Sequence changes in an antibody Fv against a Duncaniella DUF6377 domain-containing protein

Target, the DUF6377 domain-containing protein from Duncaniella: FMDEQRDKFDEIFDETFLAIYPGFITGLNHLLLPDKQIVLSSPNVLSTELRVLAFMRLGVDDTARIARFLGVSTNTIYTYRNKFRNMAVERETFDSDVMQIGVMK

Starting Fv, with heavy and light chains each numbered sequentially: VH: EVQLVESGGGLVKPGGSLKLSCAASGFTFSIDWMSWVRQTPEKRLEWVAMIYPRKDVKYYPDSVKGRFTISRDNAKNTLYLQMSSLRSEDTAMYYCARELNYEGAEYWGQGTLVTVSS VL: DIQMTQSPASQSASLGESVTITCLASQTISNELAWYQQKPGKSPQLLIYAASYLVDGVPSRFSGSGSGTKFSFKISSLQAEDFVSYYCQQEAKYPYTFGGGTKLEIK

Backbone model:
């Protein structure tokens, strides 16, 4: 029951987010090293790791808030963000660069 | 407005070298991904080089790797493509393009023609 | 490299008709496909990104659909200016490969 409600919330979140930012994965891949490119296995389905970045793009940078939304520990959020920073061309600006995906045309 | 203007194309013999330039204006050049795309006489499009912003990270397909070098001069807002060991199959119209951070290449120059012939 | 198979290579149609162009990818590219229009003597112009999202200013008669490996591009109610060439491009993995193109000719 709780797992079904979690899955439904995630589905709604992913669909809504990707409707607002349909190029989010392309923009993210531009921030990542050429050998670290991400392809979603299913359209409009984000991994939990990618949802962390999606919340950052929406302006939610507070680790505790992201952890509550995703139903994981704050240590898990820190681990996921650090993983992506290690995949980035520019580690030091990665977090702010994610927040800018799709801002400049 | 965004403008991209290529130059430096011309006729060159096989084995020769040529350097293309792309003058950019109307956007913050240093933070954008820039690429070169060529179009052959058969109208095939081939992506041939990309350079990341702020870092000297570059990518090339196998068809040009080792022969072409993309570079940029952010102070001059200019993108370059150094071509060496040119072959007849490198004959094409060469475009520079601005890659947006969440879309494809929305802005292209008019192209500069490179002809590799004896 | 991801191969993009675009069909048909050419298509004849009349003003006001609709046409559909297809691109097949050799492996999944999710929704990371762009469609370009190229007029004679001009550079390509981006029409659609992320498989189905129109670039600002592109007329609504253009549309895209698909995900995974099969993608379609449709022009409804063809106008005289639409009888030009069209290309798909995947942006999932370097090198970003193009389809072979479709030349649309007026009947």
């Amino acid at each position: 029951f709780m797992d079904e409600q979690r899955d439904k919330f995630d589905e709604i979140f992913d669909e809504t987010f990707l409707a607002i930012y349909p190029g989010f994965i392309t923009g993210l891949n531009h921030l990542l090293l050429p050998d670290k490119q991400i392809v979603l296995s299913s359209p409009n389905v984000l991994s939990t790791e990618l949802r962390v970045l999606a919340f950052m793009r929406l302006g939610v940078d507070d680790t505790a808030r992201i952890a509550r939304f995703l139903g994981v520990s704050t240590n898990t959020i820190y681990t996921y963000r650090n993983k992506f920073r290690n995949m980035a061309v520019e580690r030091e600006t990665f977090d702010s660069d994610v927040m800018q995906i799709g801002v400049m045309k | 407005e965004v403008q991209l203007v290529e130059s430096g194309g011309g006729l060159v013999k096989p084995g020769g070298s040529l350097k293309l330039s792309c003058a950019a204006s109307g956007f913050t050049f240093s933070i954008d991904w820039m690429s070169w795309v060529r179009q052959t006489p058969e109208k095939r499009l081939e992506w041939v080089a990309m350079i990341y912003p702020r870092k000297d990270v570059k990518y090339y397909p196998d068809s040009v790797k080792g022969r072409f070098t993309i570079s940029r001069d952010n102070a001059k807002n200019t993108l370059y493509l150094q071509m060496s060991s040119l072959r007849s199959e490198d004959t094409a119209m060469y475009y520079c393009a601005r890659e947006l951070n969440y879309e494809g290449a929305e802005y292209w120059g008019q192209g500069t023609l490179v002809t590799v012939s004896s | 490299d991801i191969q993009m198979t675009q069909s048909p290579a050419s298509q004849s149609a009349s003003l006001g008709e609709s046409v559909t162009i297809t691109c097949l990818a050799s492996q999944t590219i999710s929704n990371e496909l762009a469609w370009y229009q190229q007029k004679p003597g001009k550079s390509p112009q981006l029409l659609i990104y992320a498989a189905s999202y129109l670039v600002d200013g592109v007329p609504s008669r253009f549309s895209g659909s698909g995900s995974g490996t099969k993608f379609s591009f449709k022009i409804s109610s063809l106008q005289a200016e639409d009888f030009v060439s069209y290309y798909c491009q995947q942006e999932a993995k370097y090198p970003y490969t193009f389809g072979g193109g479709t030349k649309l000719e007026i009947k």

All structures and effects described here were predicted by computation, and none was tested experimentally.

Step 1. For heavy I31D with light A92M, predicted affinity was compromised relative to the starting design, which remained the reference. Heavy I31 had rested against target M104, while light A92 had only grazed target N29, Q37 and V39. The variant could not be placed reliably on the target. Aspartate may have suited the nonpolar methionine contact poorly, or the longer light-chain side chain may have lacked room.

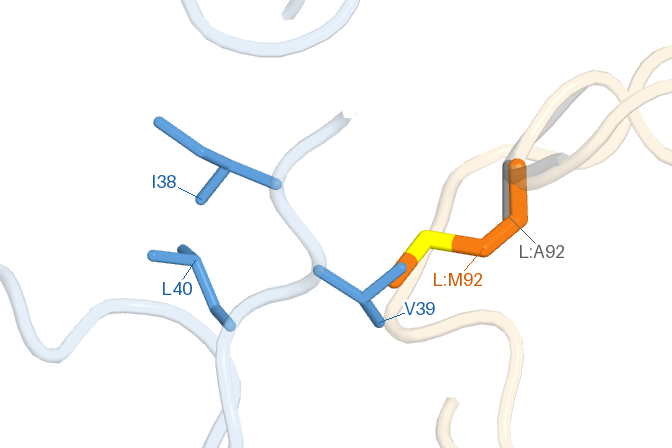
Light A92M laid onto the earlier pose, with the old side chain gray, the new one orange and target I38, V39 and L40 blue. Only one of the repeated predictions is pictured each time, with dashes for its possible hydrogen bonds; a bond that most other predictions lack is treated as absent in the text.

Step 2. In the model, heavy R54W with light Y96F rendered the binder less sticky toward the target, and neither change was kept. Heavy R54 had formed a salt bridge with target D97, and light Y96 had made slight contact with target H30 and Q37. No dependable complex emerged. Tryptophan cannot replace an ion pair, which offered one explanation, although loss of the tyrosine hydroxyl could also have mattered.

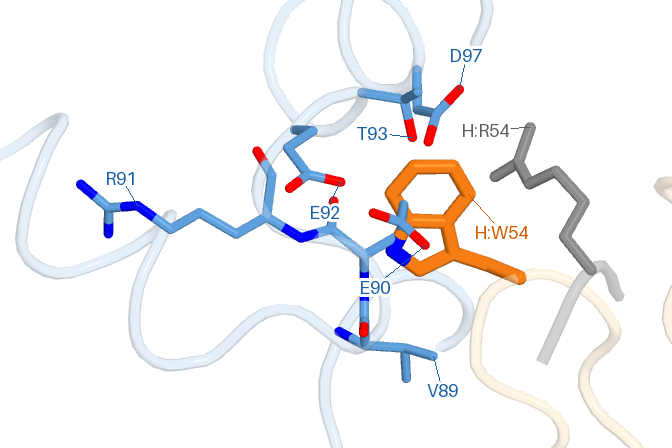
Heavy R54W laid onto the earlier pose, near target E90, T93 and D97.

Step 3. Once heavy N101D and light E32Q were made, the predicted interaction was greatly strengthened, and this variant became the reference. Heavy D101 kept the hydrogen bonds to the backbones of target G27 and G102 but lost that to Q100. Light E32 had leaned on target I25 and hydrogen-bonded to T26, whereas glutamine only brushed these and nearby residues. The contacts did not explain the gain. Removing a partly buried charge at light 32 may have lowered the cost of shedding water.

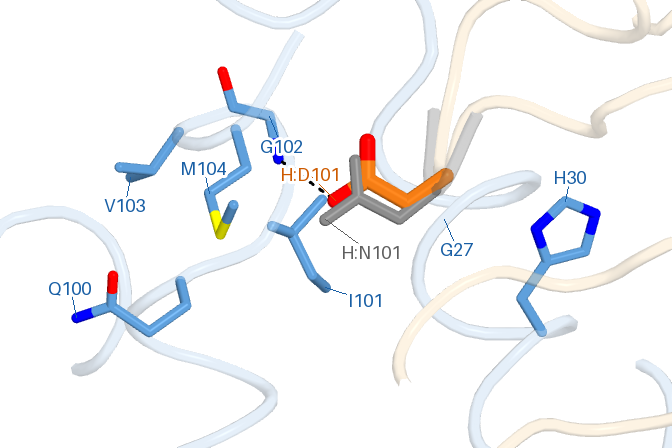
Heavy N101D with target G27, H30, Q100 and G102.

Step 4. Next to the reference, the variant with heavy Y52K and light Y53H was predicted to bind far worse, and it was discarded. Heavy Y52 had lain against target P34 and V89 while hydrogen-bonding to the backbone of target L32. Light Y53 had covered target P22. The new pose was uncertain, but a flexible, charged lysine seemed a poor substitute for a ring that offered both a flat nonpolar face and a hydroxyl.

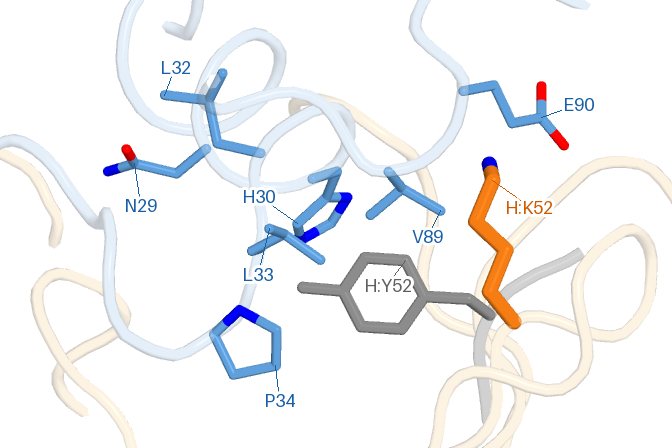
Heavy Y52K with target L32, P34 and V89.

Step 5. Heavy D101V with heavy Y102S probably left the binder holding the target less tightly, according to the prediction, and the reference stood. Heavy V101 retained the backbone bond to target G27, packed against that residue and bonded to target H30, but lost the bond to G102. Heavy Y102 had contacted target Y21, G23, I101 and G102, of which serine reached only G23. Either loss could have contributed.

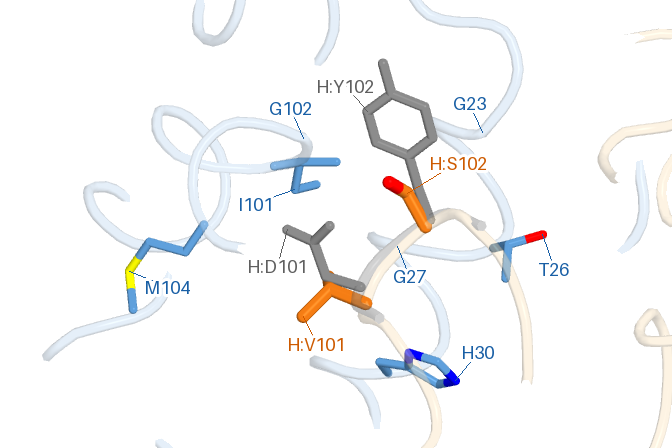
Heavy D101V and Y102S with target G23, G27, H30, I101 and G102.

Step 6. Predicted affinity for heavy T28K with heavy Y52S was severely compromised, and both changes were dropped. Heavy T28 had made no lasting target contact, whereas heavy Y52 had engaged target L32, P34 and V89. No reliable pose was obtained. Serine is too short to fill the space of a tyrosine, so the missing ring was the likelier cause, although it was not tested alone.

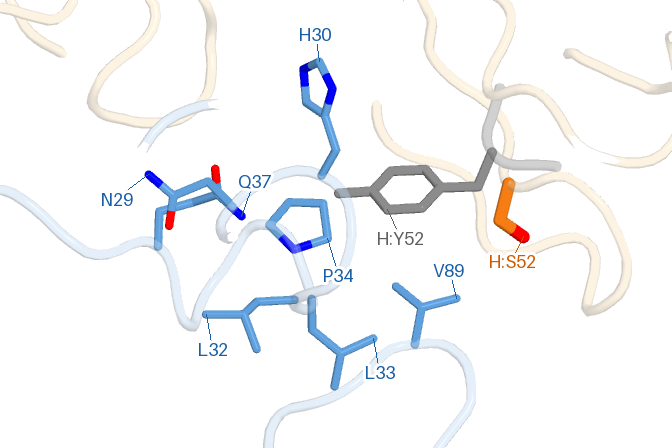
Heavy Y52S with target L32, P34 and V89.

Step 7. Light Q32L with light Y94S rendered the modelled binder far less sticky toward the target, leaving the reference in place. Light Q32 had sat loosely beside target I25, T26, N29, I38 and V39, and light Y94 had rested on target P34 and Q37. The variant's position was unresolved. Serine may have given up useful ring packing against proline, and leucine may have suited its partly polar surroundings poorly.

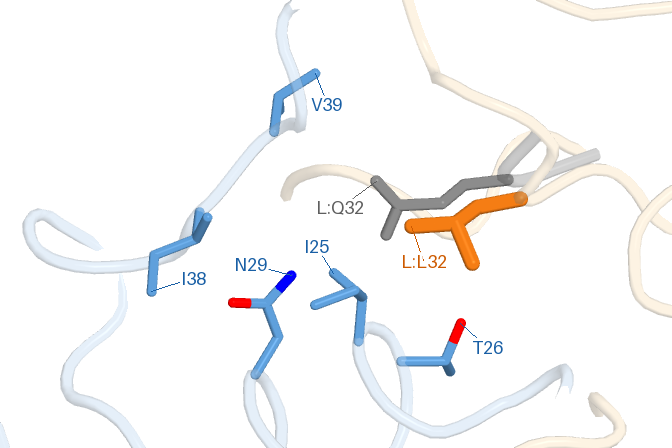
Light Q32L with target I25, T26, N29, I38 and V39.

Step 8. Once heavy D101N and light Y53N were made, the computed interaction was preserved at about the level of the reference, which was retained. Heavy N101 kept the backbone bond to target G27 without the bond to G102, and light N53 still met target P22. Heavy V57 gained contact with target V89 as light S30 lost target L40. Since reverting heavy 101 had no evident cost, light E32Q may have supplied the gain in step 3, unless the present changes offset each other.

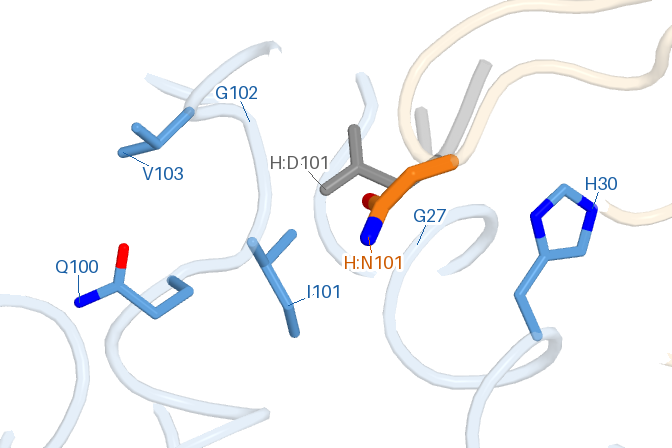
Heavy D101N with target G27, Q100 and G102.

Step 9. Compared with the reference, the variant carrying heavy Y52V and light Y49F was expected to bind much worse, and it was set aside. Light Y49, a framework residue, had touched target P22. No trustworthy pose was found. Phenylalanine preserved the light-chain ring, whereas valine offered neither the reach of heavy Y52 nor a hydroxyl for the target L32 backbone. This suggested that hydrophobicity alone was insufficient at heavy 52.

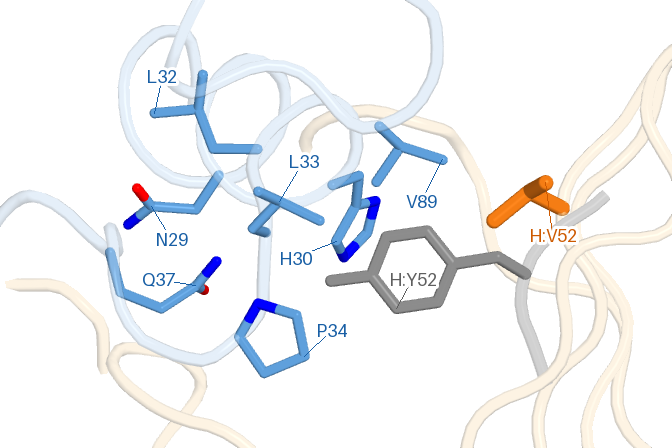
Heavy Y52V with target L32, P34 and V89.

Step 10. Heavy E103G with light N31K was predicted to leave the binder gripping the target more tightly, and both entered the reference. Light N31 had skimmed target P22, while the longer lysine reached target P43 and hydrogen-bonded to N44. Heavy E103, paired with target K105 in the starting design, no longer had a steady partner, and glycine just grazed target T26. The new loop contacts, removal of an unpaired charge, or both may have helped.

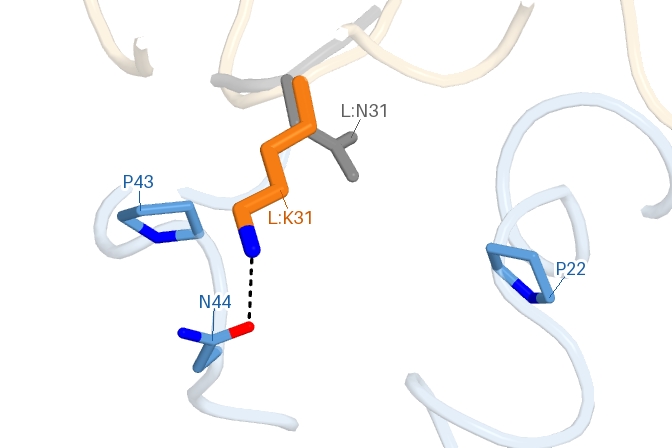
Light N31K with target P22, P43 and N44.

Step 11. Predicted affinity for heavy D32S with heavy L100S was improved, and the pair was carried forward. Heavy 32 had no stable target contact before or after, and heavy 100 remained marginally in touch with target H30. Elsewhere, heavy R54 gained packing against target E90 and a hydrogen bond to T93. Heavy W33 lost target L31, and heavy D101 lost its bonds to target G27 and G102. The benefit therefore appeared indirect, perhaps arising as the loops settled around smaller side chains.

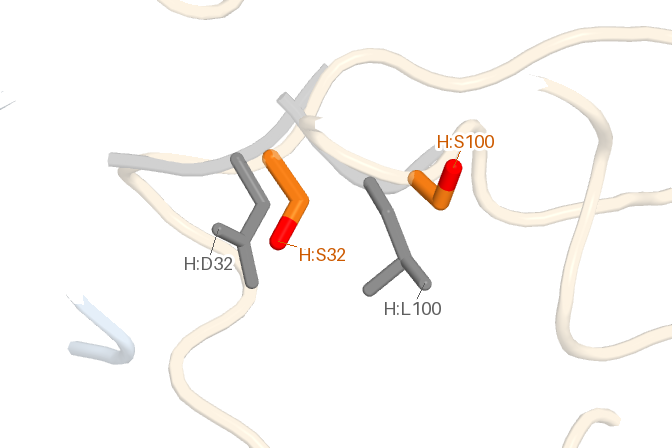
Heavy D32S and L100S, with no target residue near enough to be drawn.

Step 12. In the prediction, light K31N with light Y94G made the binder much less sticky toward the target, and neither was adopted. Light N31 exchanged the contacts with target P43 and N44 for a bond to the P22 backbone. Light G94 lost the packing on target P34 and Q37. New contacts from heavy Y52, heavy Y59 and light Q32 did not compensate. Together with step 7, this pointed to a need for light Y94, although each step included a second change.

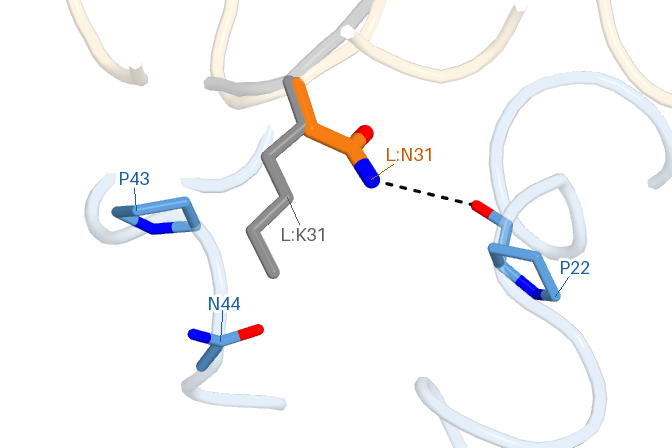
Light K31N with target P22, P43 and N44.

Step 13. With heavy Y102T and heavy G103L in place, the modelled interaction stayed about as strong, and the reference was unchanged. Heavy Y102 by then only brushed target G23 and T26, whereas threonine packed against target G23 and I101. Heavy L103 lay loosely by target T26 and H30, and heavy D101 gained hydrogen bonds to target G27, H30 and G102. Additional contacts from this loop thus brought no evident advantage.

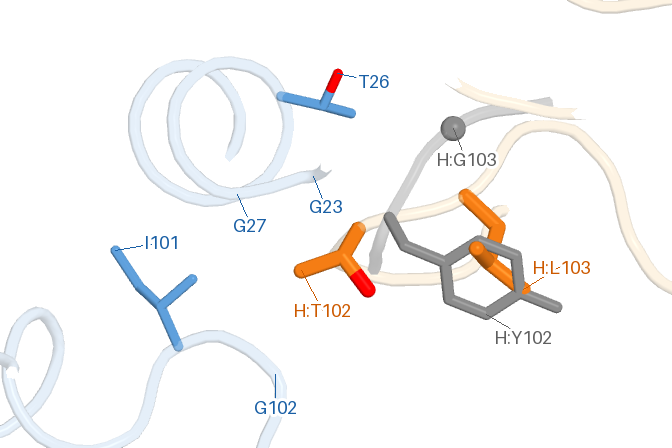
Heavy Y102T and G103L with target G23, T26 and I101.

Step 14. Next to the reference, the variant with heavy Y52E and light S30R was computed to bind far worse, and it was rejected. Light S30 had sat against target L40, and heavy Y52 against target P34 and V89, so both changes introduced charge at nonpolar contacts. The complex could not be modelled with confidence. Loss of heavy Y52 fitted the earlier pattern, leaving the effect of the arginine unknown.

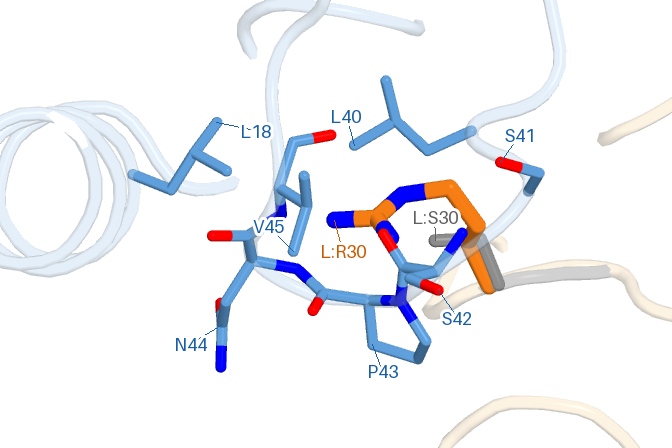
Light S30R laid onto the earlier pose, near target L18, L40 and P43.

Step 15. Light A50V with light E91D probably tightened binding, as modelled, and the variant became the reference. Light 50 contacted target P22 both before and after, light 91 had no persistent target contact in either form, and light A92 lost its packing on target V39. Valine may have fitted the proline ring more snugly, or the shorter acid may have eased local packing, but the contacts did not settle the matter.

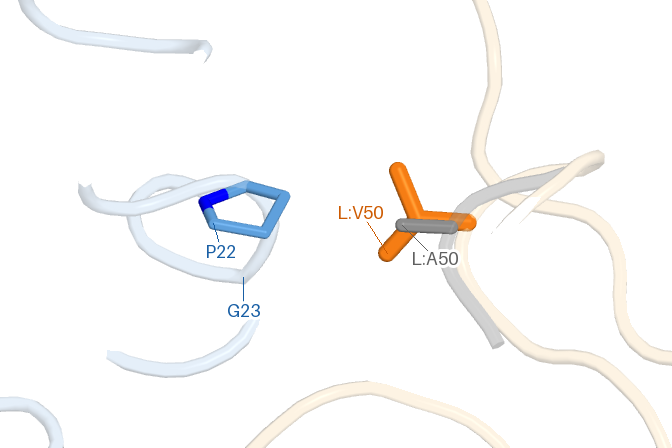
Light A50V with target P22 and G23.

Step 16. For heavy G103S with light I29R, expected affinity was compromised, and the reference was kept. Heavy 103 still grazed target T26, and light 29 still grazed target V39. The backbones of light A92 and Y94 even gained hydrogen bonds to target N29 and Q37, respectively, so the contacts did not account for the decline. Light 29 often anchors its loop within the antibody, a role that arginine might have filled poorly.

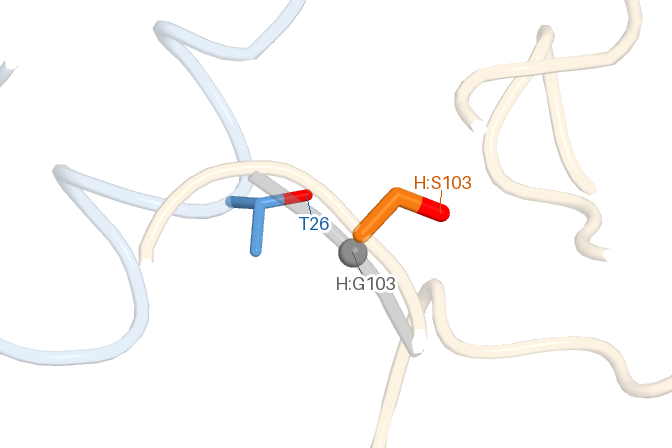
Heavy G103S with target T26.

Step 17. Heavy R98Y with light Y53N rendered the modelled binder about as sticky as before, and the pair was not carried forward. Heavy 98 made no sustained target contact as either residue. Light N53 maintained the contact with target P22, and heavy D101 gained hydrogen bonds to target G27 and H30. As in step 8, the aromatic ring at light 53 appeared dispensable.

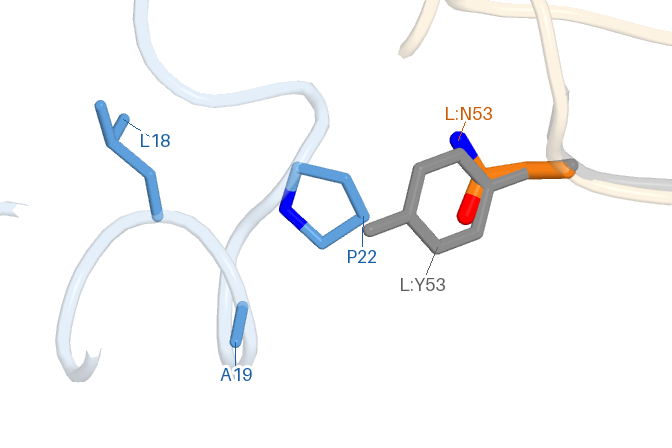
Light Y53N with target L18, A19 and P22.

Step 18. Once light T28A and light K31M were made, the predicted interaction was essentially preserved, and the reference stood. Light T28 had skimmed target V39 and L40, and alanine skimmed only V39. Light K31 by then lay against target P43 without its earlier bond to N44, and methionine kept that packing. A long side chain may therefore have mattered more here than a positive charge.

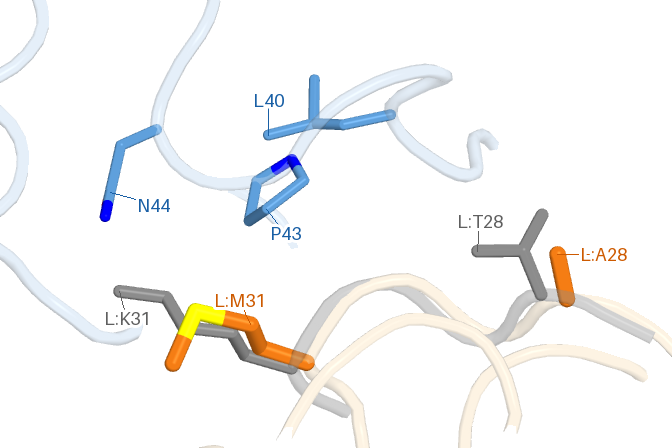
Light T28A and K31M with target L40, P43 and N44.

The best design was that of step 15, which had a confidently modelled interface and was predicted to bind far better than the starting Fv. It carried heavy D32S, L100S, N101D and E103G, together with light N31K, E32Q, A50V and E91D.

Final sequence: VH: EVQLVESGGGLVKPGGSLKLSCAASGFTFSISWMSWVRQTPEKRLEWVAMIYPRKDVKYYPDSVKGRFTISRDNAKNTLYLQMSSLRSEDTAMYYCARESDYGGAEYWGQGTLVTVSS VL: DIQMTQSPASQSASLGESVTITCLASQTISKQLAWYQQKPGKSPQLLIYVASYLVDGVPSRFSGSGSGTKFSFKISSLQAEDFVSYYCQQDAKYPYTFGGGTKLEIK

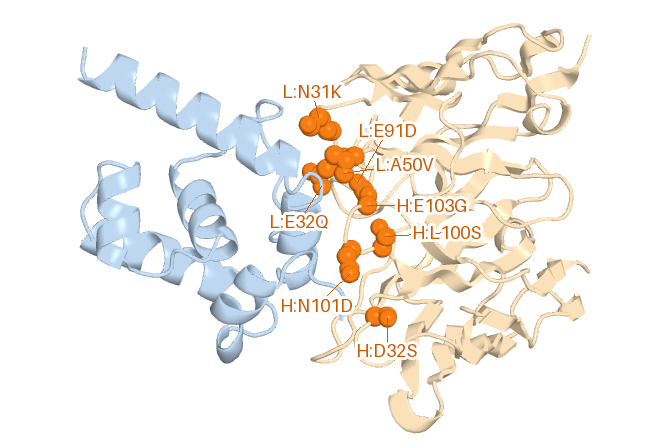
The final complex, with the target pale blue, the binder pale orange and side chains differing from the start shown as orange spheres.

Because changes came in pairs, preferences at single positions remained inferences. The predictions most consistently favored tyrosines around target P34: heavy Y52, which also met target V89 and the L32 backbone, and light Y94, which also met target Q37. Every variant lacking either fared far worse. Nearby, heavy W33 engaged target H30, heavy V57 covered target P34 and V89, and the basic heavy R54 and K55 paired with target E90, although only R54 among these was varied.

On the light chain, the predictions favored a compact hydrophobic valine at 50 against target P22, a long lysine or methionine at 31 against target P43, and neutral, polar glutamine at 32. Small residues at heavy 32, 100 and 103 and aspartate at light 91 accompanied gains despite little direct contact, while light 53 tolerated asparagine. Beyond keeping the two tyrosines, the predictions more tentatively favored retaining the charge at heavy 54 and avoiding charged replacements for heavy I31 and light I29.